Scientist: The target is a GCN5-related N-acetyltransferase from the Terrabacteria group, with this sequence: MASNAVSIAEAHFNPEVAWFRAIYAGDVPVGFLMLEDNVARQEYFLWRFMISEQYQGRGYGRKALELFFAHVKTRPGADAVETSCVPAKGGPGPFYEKMGFVYTGKEEDGELVMRREL

Our starting nanobody, numbered sequentially along its chain, is: EVQLVESGGGLVQTGGSLRLSCTASGSISSFIDIGWYRQVPGTQYELVAGIYIGGFTKYEDSVKGRFTISRDNAKNTLYLQMNSLKPEDTGMYYCAGKLFSKPTHSWGQGTQVTVSS

Predicted starting complex, target first:
Amino acid sequence: MASNAVSIAEAHFNPEVAWFRAIYAGDVPVGFLMLEDNVARQEYFLWRFMISEQYQGRGYGRKALELFFAHVKTRPGADAVETSCVPAKGGPGPFYEKMGFVYTGKEEDGELVMRREL
Amino acid sequence: EVQLVESGGGLVQTGGSLRLSCTASGSISSFIDIGWYRQVPGTQYELVAGIYIGGFTKYEDSVKGRFTISRDNAKNTLYLQMNSLKPEDTGMYYCAGKLFSKPTHSWGQGTQVTVSS
């Protein structure tokens, strides 16, 4: 448990409404995430979430998403966050369900939209 | 809008090899991630391999050690080298990736791979 410390650090990357962060276990980079932080529409969308294959299965994904949800809760009008996934074997769908995302029934560009209440 | 076009599919015997190519109409470095999915029609898509921002790679367990994903930024091309092919590798192979400009994948049209016994 001593090596379970996870943090999210700003990386040098600055798209218009999207926010990129590296995920660290201690001082080791283990993944990244990208949030659409649309304050004007009060819409929050997890664009990308990835833990490097060699670090998967260690709880880092769960801890990183818990920090992410805590961050999104600070945003104006944030009552939910959405994401999407390709409905593929080996994709992130089952993990997102364990983290409280629920399929909405919507599809965008071949991806199924999921929503988590905050 | 960036288009992805796959090629290199075909019929091959068990144990054989193929190399799939995916050419992007814009810069392939504009993708935050890009990779290969496969599907037998009427079944679930399967992520085969991906290259992610930061150079991270991921392979589906059943292809590890047999398939290698790579890209050539100068040629705007993503590759999938498939060795030791098995009948269960049969399917339509799609190149797909995410641009920094939208939250969903851009998809190619697919290329058929058929592995005969």

Colleague: All the structures and binding outcomes we discuss come from computational prediction, not measurement.

Scientist: What is your best estimate of how Thr57His + Lys102Asp affects binding, with the starting nanobody as the template?

Colleague: It weakens it, by this estimate. The binder's Thr57, in CDR2, only grazes the target's Glu53, while Lys102, in CDR3, forms a salt bridge with the target's Asp109. Aspartate there could turn attraction into repulsion, but the design has no reliable pose to confirm that.

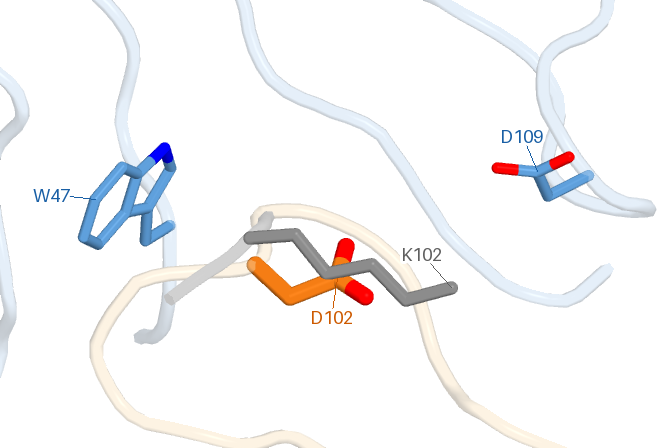
Lys102Asp near the target's Trp47 and Asp109, with the old side chain gray, the new one orange and target residues blue. In every panel, a dashed line is a polar contact in that particular model; the text follows the consensus of the predictions, so the two can differ.

Scientist: Would Phe56Tyr + Lys58Arg + Lys98Arg + Thr104Asn be preferred over the template?

Colleague: No, the template is predicted to bind better. Its Phe56 rests against the target's Gly31, Phe32, Met50 and Ser52, while Lys58 and Lys98 hydrogen-bond to the target backbone at Gly90 and Trp47. Its Thr104 nestles among the target's Glu108, Asp109 and Glu111, hydrogen-bonding to Asp109. The replacements look mild, yet their combination cannot be placed with confidence.

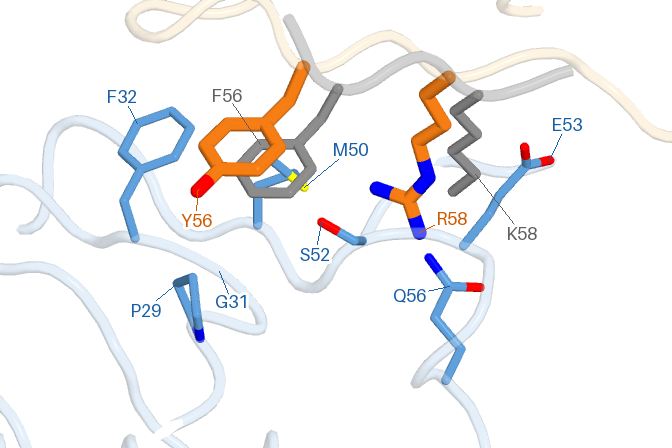
Phe56Tyr and Lys58Arg with the target's Phe32, Met50, Ser52 and Glu53.

Scientist: How does Lys58Tyr + Lys98Trp alter the interaction?

Colleague: The predicted interaction is diminished. Two flexible lysines that donate hydrogen bonds to the target backbone give way to rigid rings. Tryptophan may be too bulky where the binder's Lys98 lies against the target's Arg48, though the uncertain pose leaves that a guess.

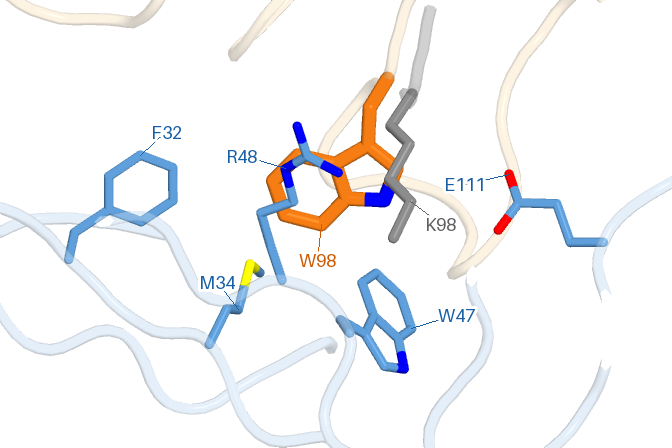
Lys98Trp near the target's Met34, Trp47 and Arg48.

Scientist: Does Thr57Asp + Tyr59Ile bind less or more avidly than the template?

Colleague: About equally avidly, in the prediction, so the template stays. Both CDR2 positions start by merely brushing the target's Glu53. Asp57 still does, and Ile59 gains a hydrogen bond to it through the binder's backbone. This edge of the interface seems tolerant.

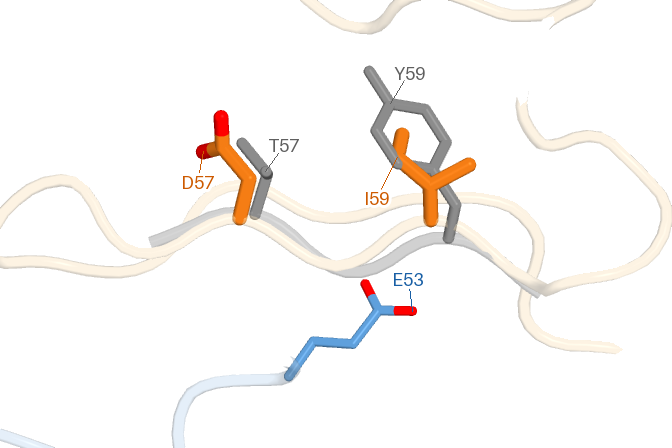
Tyr59Ile and Thr57Asp beside the target's Glu53.

Scientist: Do you estimate that Phe100Tyr + Thr104Leu strengthens, weakens or preserves binding?

Colleague: Weakens, by this estimate. In CDR3, Phe100 lies against the target's Phe13 and Met34, a greasy patch that may not welcome a hydroxyl. Leucine at 104, meanwhile, has no hydroxyl to offer the target's Asp109. Either could matter, and no dependable pose emerges.

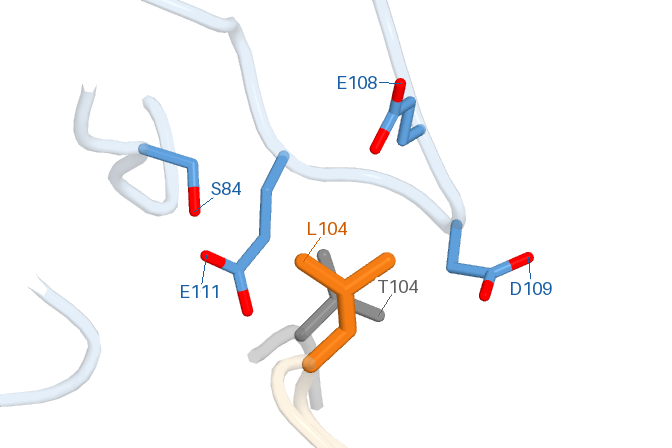
Thr104Leu among the target's Glu108, Asp109 and Glu111.

Scientist: Would you choose Phe56Ile + Thr104Ser over the template?

Colleague: No, the template is expected to bind better. Isoleucine removes the binder's flat ring beside the target's Met50. Serine keeps the hydroxyl at 104 but drops the methyl group, which may help threonine fit its acidic surroundings. The new contacts cannot be read reliably.

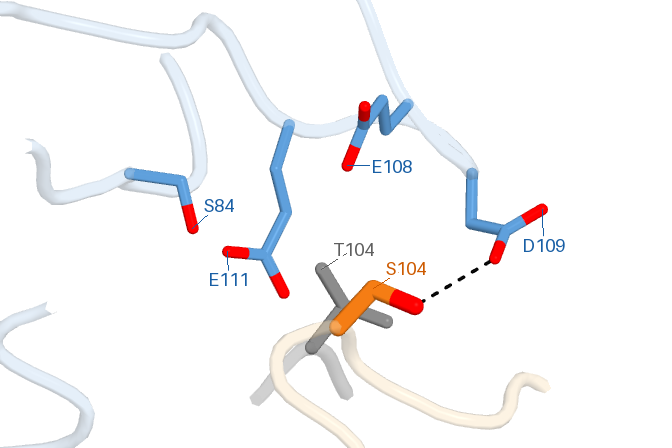
Thr104Ser with the target's Ser84, Asp109 and Glu111.

Scientist: Tell me what Phe56Tyr + Thr57Arg + Lys58His + Lys98Asp does to the interaction.

Colleague: It is diminished in the prediction. Three consecutive CDR2 residues change, and CDR3 loses the lysine that reaches the backbone of the target's Trp47. Aspartate might seem a good partner for the target's Arg48, but without a trustworthy pose I cannot separate the four effects.

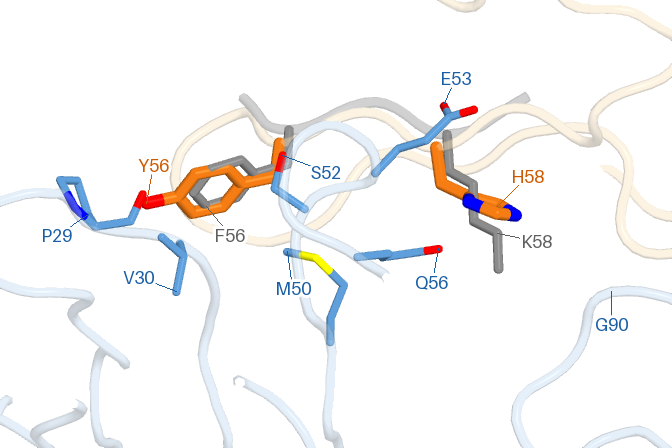
Phe56Tyr and Lys58His near the target's Met50, Ser52, Glu53 and Gly90.

Scientist: Is Asp33Trp + Ser101Tyr a more or less avid binder?

Colleague: Less avid, as modelled. Asp33, in CDR1, loses the charge that pairs with the target's Arg48, and Ser101, in CDR3, which skims the target's Trp47, becomes much larger. Two big rings might crowd this area, although the binder's placement is unresolved.

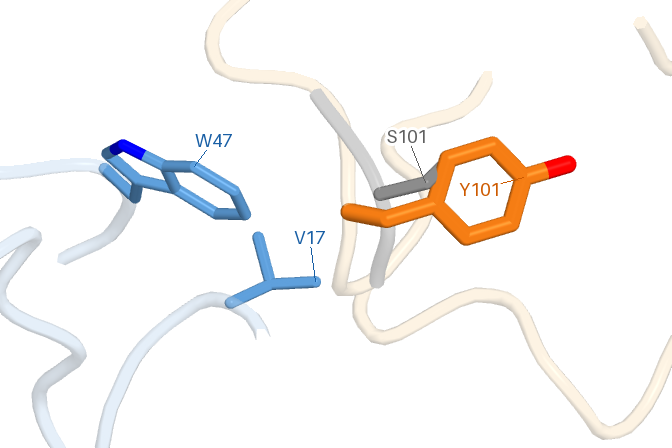
Ser101Tyr beside the target's Val17 and Trp47.

Scientist: What is your estimate for Asp33Glu + Ile53Leu + Phe56Ile + Thr104Ser?

Colleague: Weaker predicted binding. This repeats the unfavorable pair at 56 and 104, lengthens the acid facing the target's Arg48, and reshapes Ile53, which sits against the target's Phe20 and Phe32. The pose is again uncertain, so we learn little about the two additions.

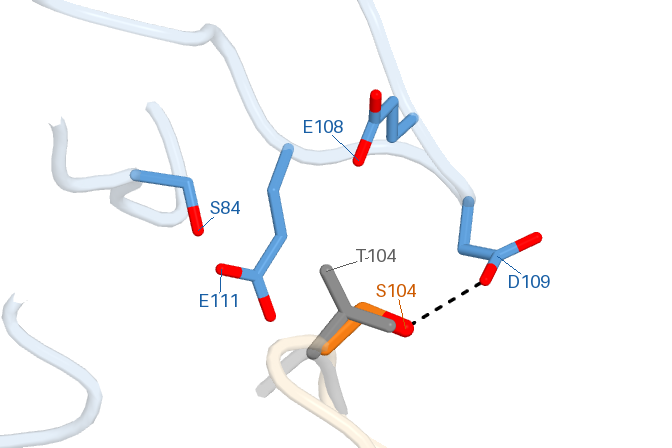
Thr104Ser amid the target's Glu108, Asp109 and Glu111.

Scientist: Would Tyr52His + Tyr59Phe be preferred for engaging the target?

Colleague: No; neither it nor the template is predicted to bind better, so the template stays. In CDR2, His52 keeps tyrosine's contacts with the target's Phe32 and Met50 but loses Arg48. The backbone of Phe59 gains a hydrogen bond to the target's Glu53. A smaller ring at 52 appears adequate in this pairing.

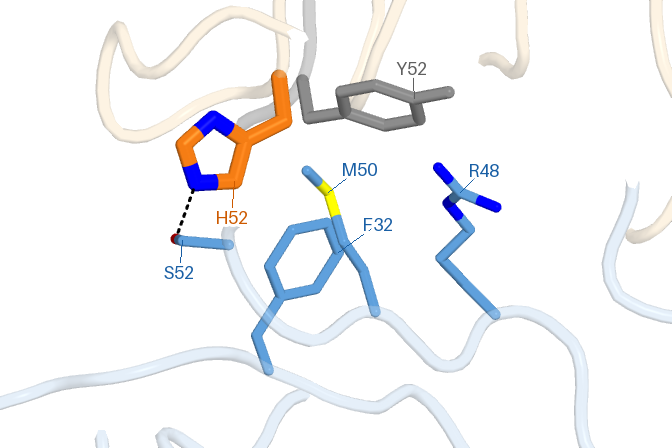
Tyr52His with the target's Phe32, Arg48 and Met50.

Scientist: How does Ile32Phe + Leu99Gly change the interaction?

Colleague: The predicted interaction is enhanced, and this design becomes the template. The binder's Phe32, in CDR1, covers the target's Met34 and Arg48 as isoleucine did, with a broader face. Leu99 had no lasting contact, whereas Gly99 makes a backbone hydrogen bond to the target's Trp47. Glycine's flexibility may let CDR3 settle against that strand. The binder's Lys98 also no longer sits close to the like charge of Arg48, and Tyr52 loses its contact with that arginine. Either replacement could be responsible.

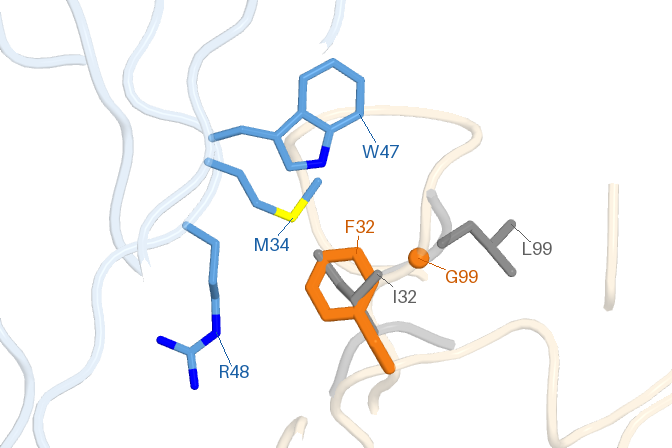
Ile32Phe and Leu99Gly with the target's Met34, Trp47 and Arg48.

Scientist: Does Phe56Ser + His105Phe bind less or more avidly than this new template?

Colleague: Far less avidly, by prediction. Serine removes the ring lying on the target's Met50 and Ser52. His105, in CDR3, touches the target's Val86 and hydrogen-bonds to Glu111 through both backbone and side chain, and phenylalanine cannot make the side-chain bond. With no credible pose, I cannot blame either replacement individually.

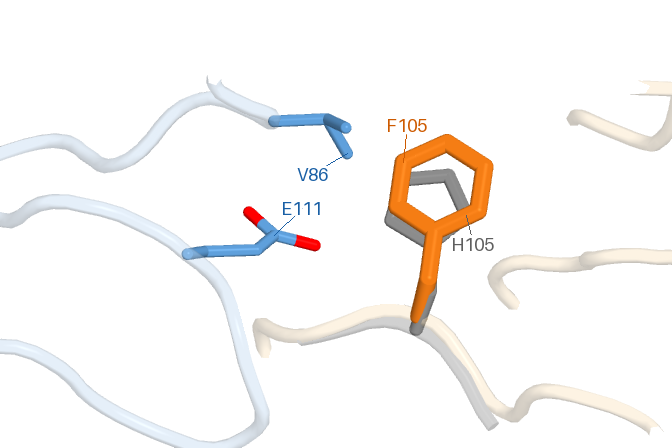
His105Phe near the target's Val86 and Glu111.

Scientist: Would you estimate that Phe32Ile + Thr104Gly strengthens, weakens or preserves binding?

Colleague: It weakens it greatly, by this estimate. The binder's restored Ile32 still meets the target's Met34 and Arg48. Gly104, however, loses the hydrogen bond to the target's Asp109 and only grazes that residue and Glu111. The binder's Lys98 gains a salt bridge to Glu111 and Tyr52 regains Arg48, without rescuing the design. I suspect the missing threonine, though the reversal at 32 may contribute.

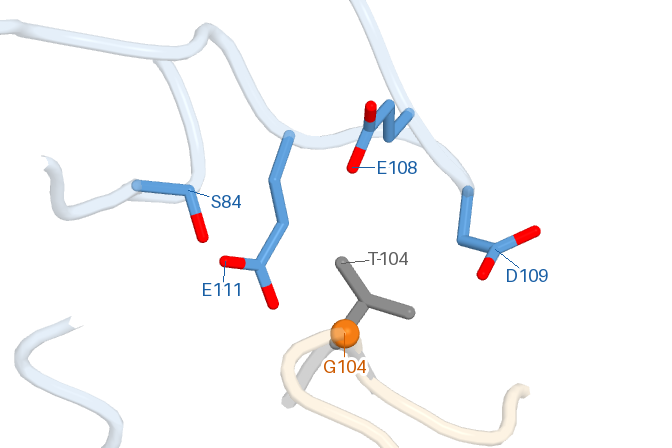
Thr104Gly beside the target's Glu108, Asp109 and Glu111.

Scientist: Would Asp33Glu + Phe56Ser + Lys58Tyr + Lys98Arg be preferred over the template?

Colleague: Yes, it is predicted to bind better and becomes the template. Yet Glu33 loses the salt bridge to the target's Arg48, Ser56 only brushes the target's Met50, Ser52 and Glu53, and Tyr58 remains peripheral. Arg98 gives up the bond to the target's Trp47 and lies against Arg48. Arginines can stack despite their like charges.

Elsewhere, the binder's Phe32 shifts from the target's Met34 onto its Phe32 and Met50, and framework Leu47 regains a backbone hydrogen bond with the target's Lys89. The binder's Ile53 leaves the target's Phe32, and Lys102 loses its salt bridge. The binder may be seated better overall, but the contacts do not clearly explain the gain.

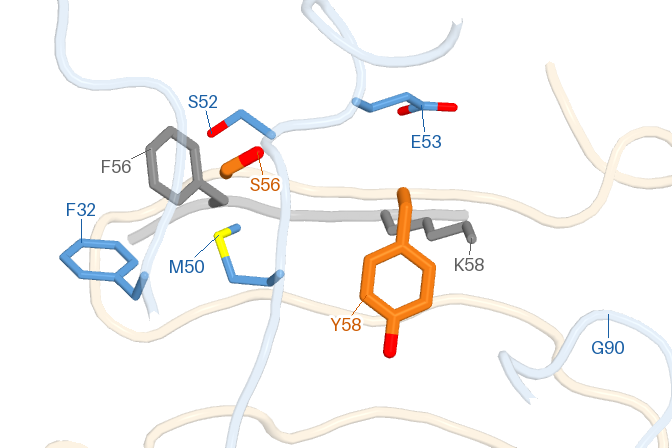
Phe56Ser and Lys58Tyr near the target's Met50, Ser52 and Glu53.

Scientist: What does Gly99Asn + Pro103Val do to the interaction?

Colleague: The predicted interaction is sharply diminished. In the template, both CDR3 residues make backbone hydrogen bonds to the target's Arg48, and both bonds disappear. Val103 still rests on the target's Phe45 and Trp47, while Asn99 hardly reaches Trp47. New contacts from the binder's Arg98 to Trp47 and His105 to the target's Glu111 do not compensate. Glycine and proline probably support a loop shape that presents the backbone to Arg48.

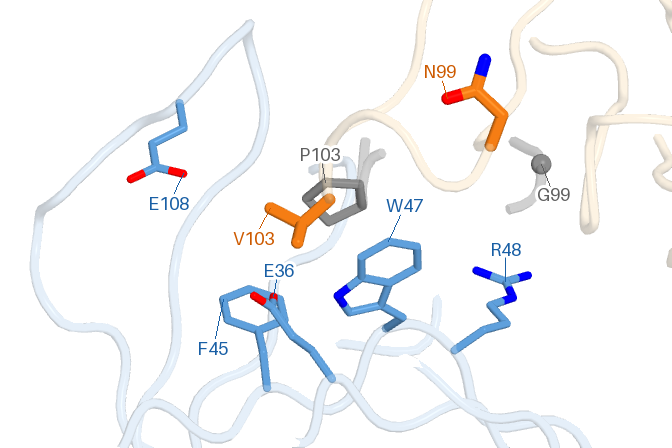
Pro103Val and Gly99Asn with the target's Phe45, Trp47 and Arg48.

Scientist: Does Tyr59Phe + His105Phe bind less or more avidly?

Colleague: More avidly, in the prediction, so both replacements are kept. Phe59, like tyrosine, just skims the target's Glu53. Phe105 gives up the side-chain hydrogen bond to the target's Glu111 but keeps the backbone one, and its nonpolar ring plausibly suits the target's Val86. The binder's Lys102 also recovers its salt bridge with Asp109 on the target. Both His105Phe and Phe56Ser appeared in a much poorer design earlier, so their effects seem to depend on the surrounding sequence.

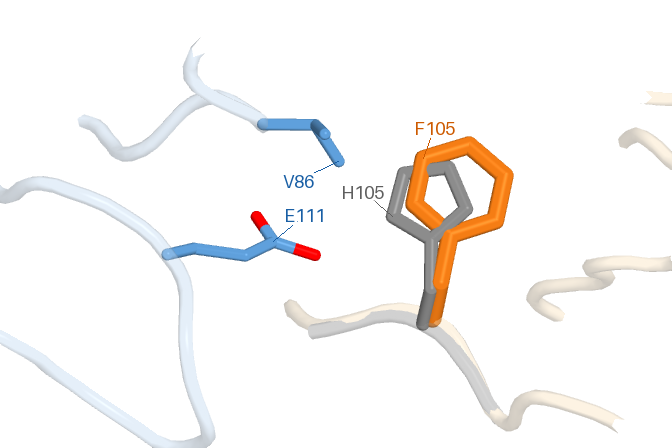
His105Phe against the target's Val86 and Glu111.

Scientist: Which design is best overall?

Colleague: That last one, which has a confidently modelled interface and is predicted to bind far better than the start: EVQLVESGGGLVQTGGSLRLSCTASGSISSFFEIGWYRQVPGTQYELVAGIYIGGSTYFEDSVKGRFTISRDNAKNTLYLQMNSLKPEDTGMYYCAGRGFSKPTFSWGQGTQVTVSS

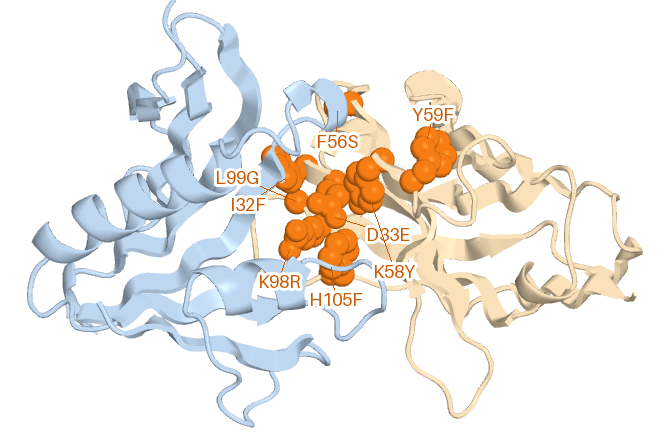
The final complex, with the target pale blue, the binder pale orange and side chains that differ from the start as orange spheres.

Scientist: So what does this target want from a binder?

Colleague: The predictions favor a CDR3 whose backbone hydrogen-bonds to the target's Arg48, with glycine at 99 and proline at 103. They favor nonpolar rings at binder position 32, against the target's Phe32, Arg48 and Met50; at 100, against Phe20 and Met34; and, in this setting, at 105, against Val86. The target's acidic loop appears to suit the binder's Lys102 and Thr104, both engaging Asp109.

The unchanged framework contributes too. Its Tyr37 and Trp107 cover the target's Val86, residues 44 to 47 hold the target's Ala88 to Gly90 loop, and Lys64 pairs with the target's Glu53. Binder positions 57 and 59 look more forgiving, and neither the ring at 56 nor the salt bridge from 33 is indispensable.

The predictions argue against replacing Thr104, putting an acid at 102, or disturbing Gly99 and Pro103 together. Since every design combines replacements, each single-position preference remains an inference.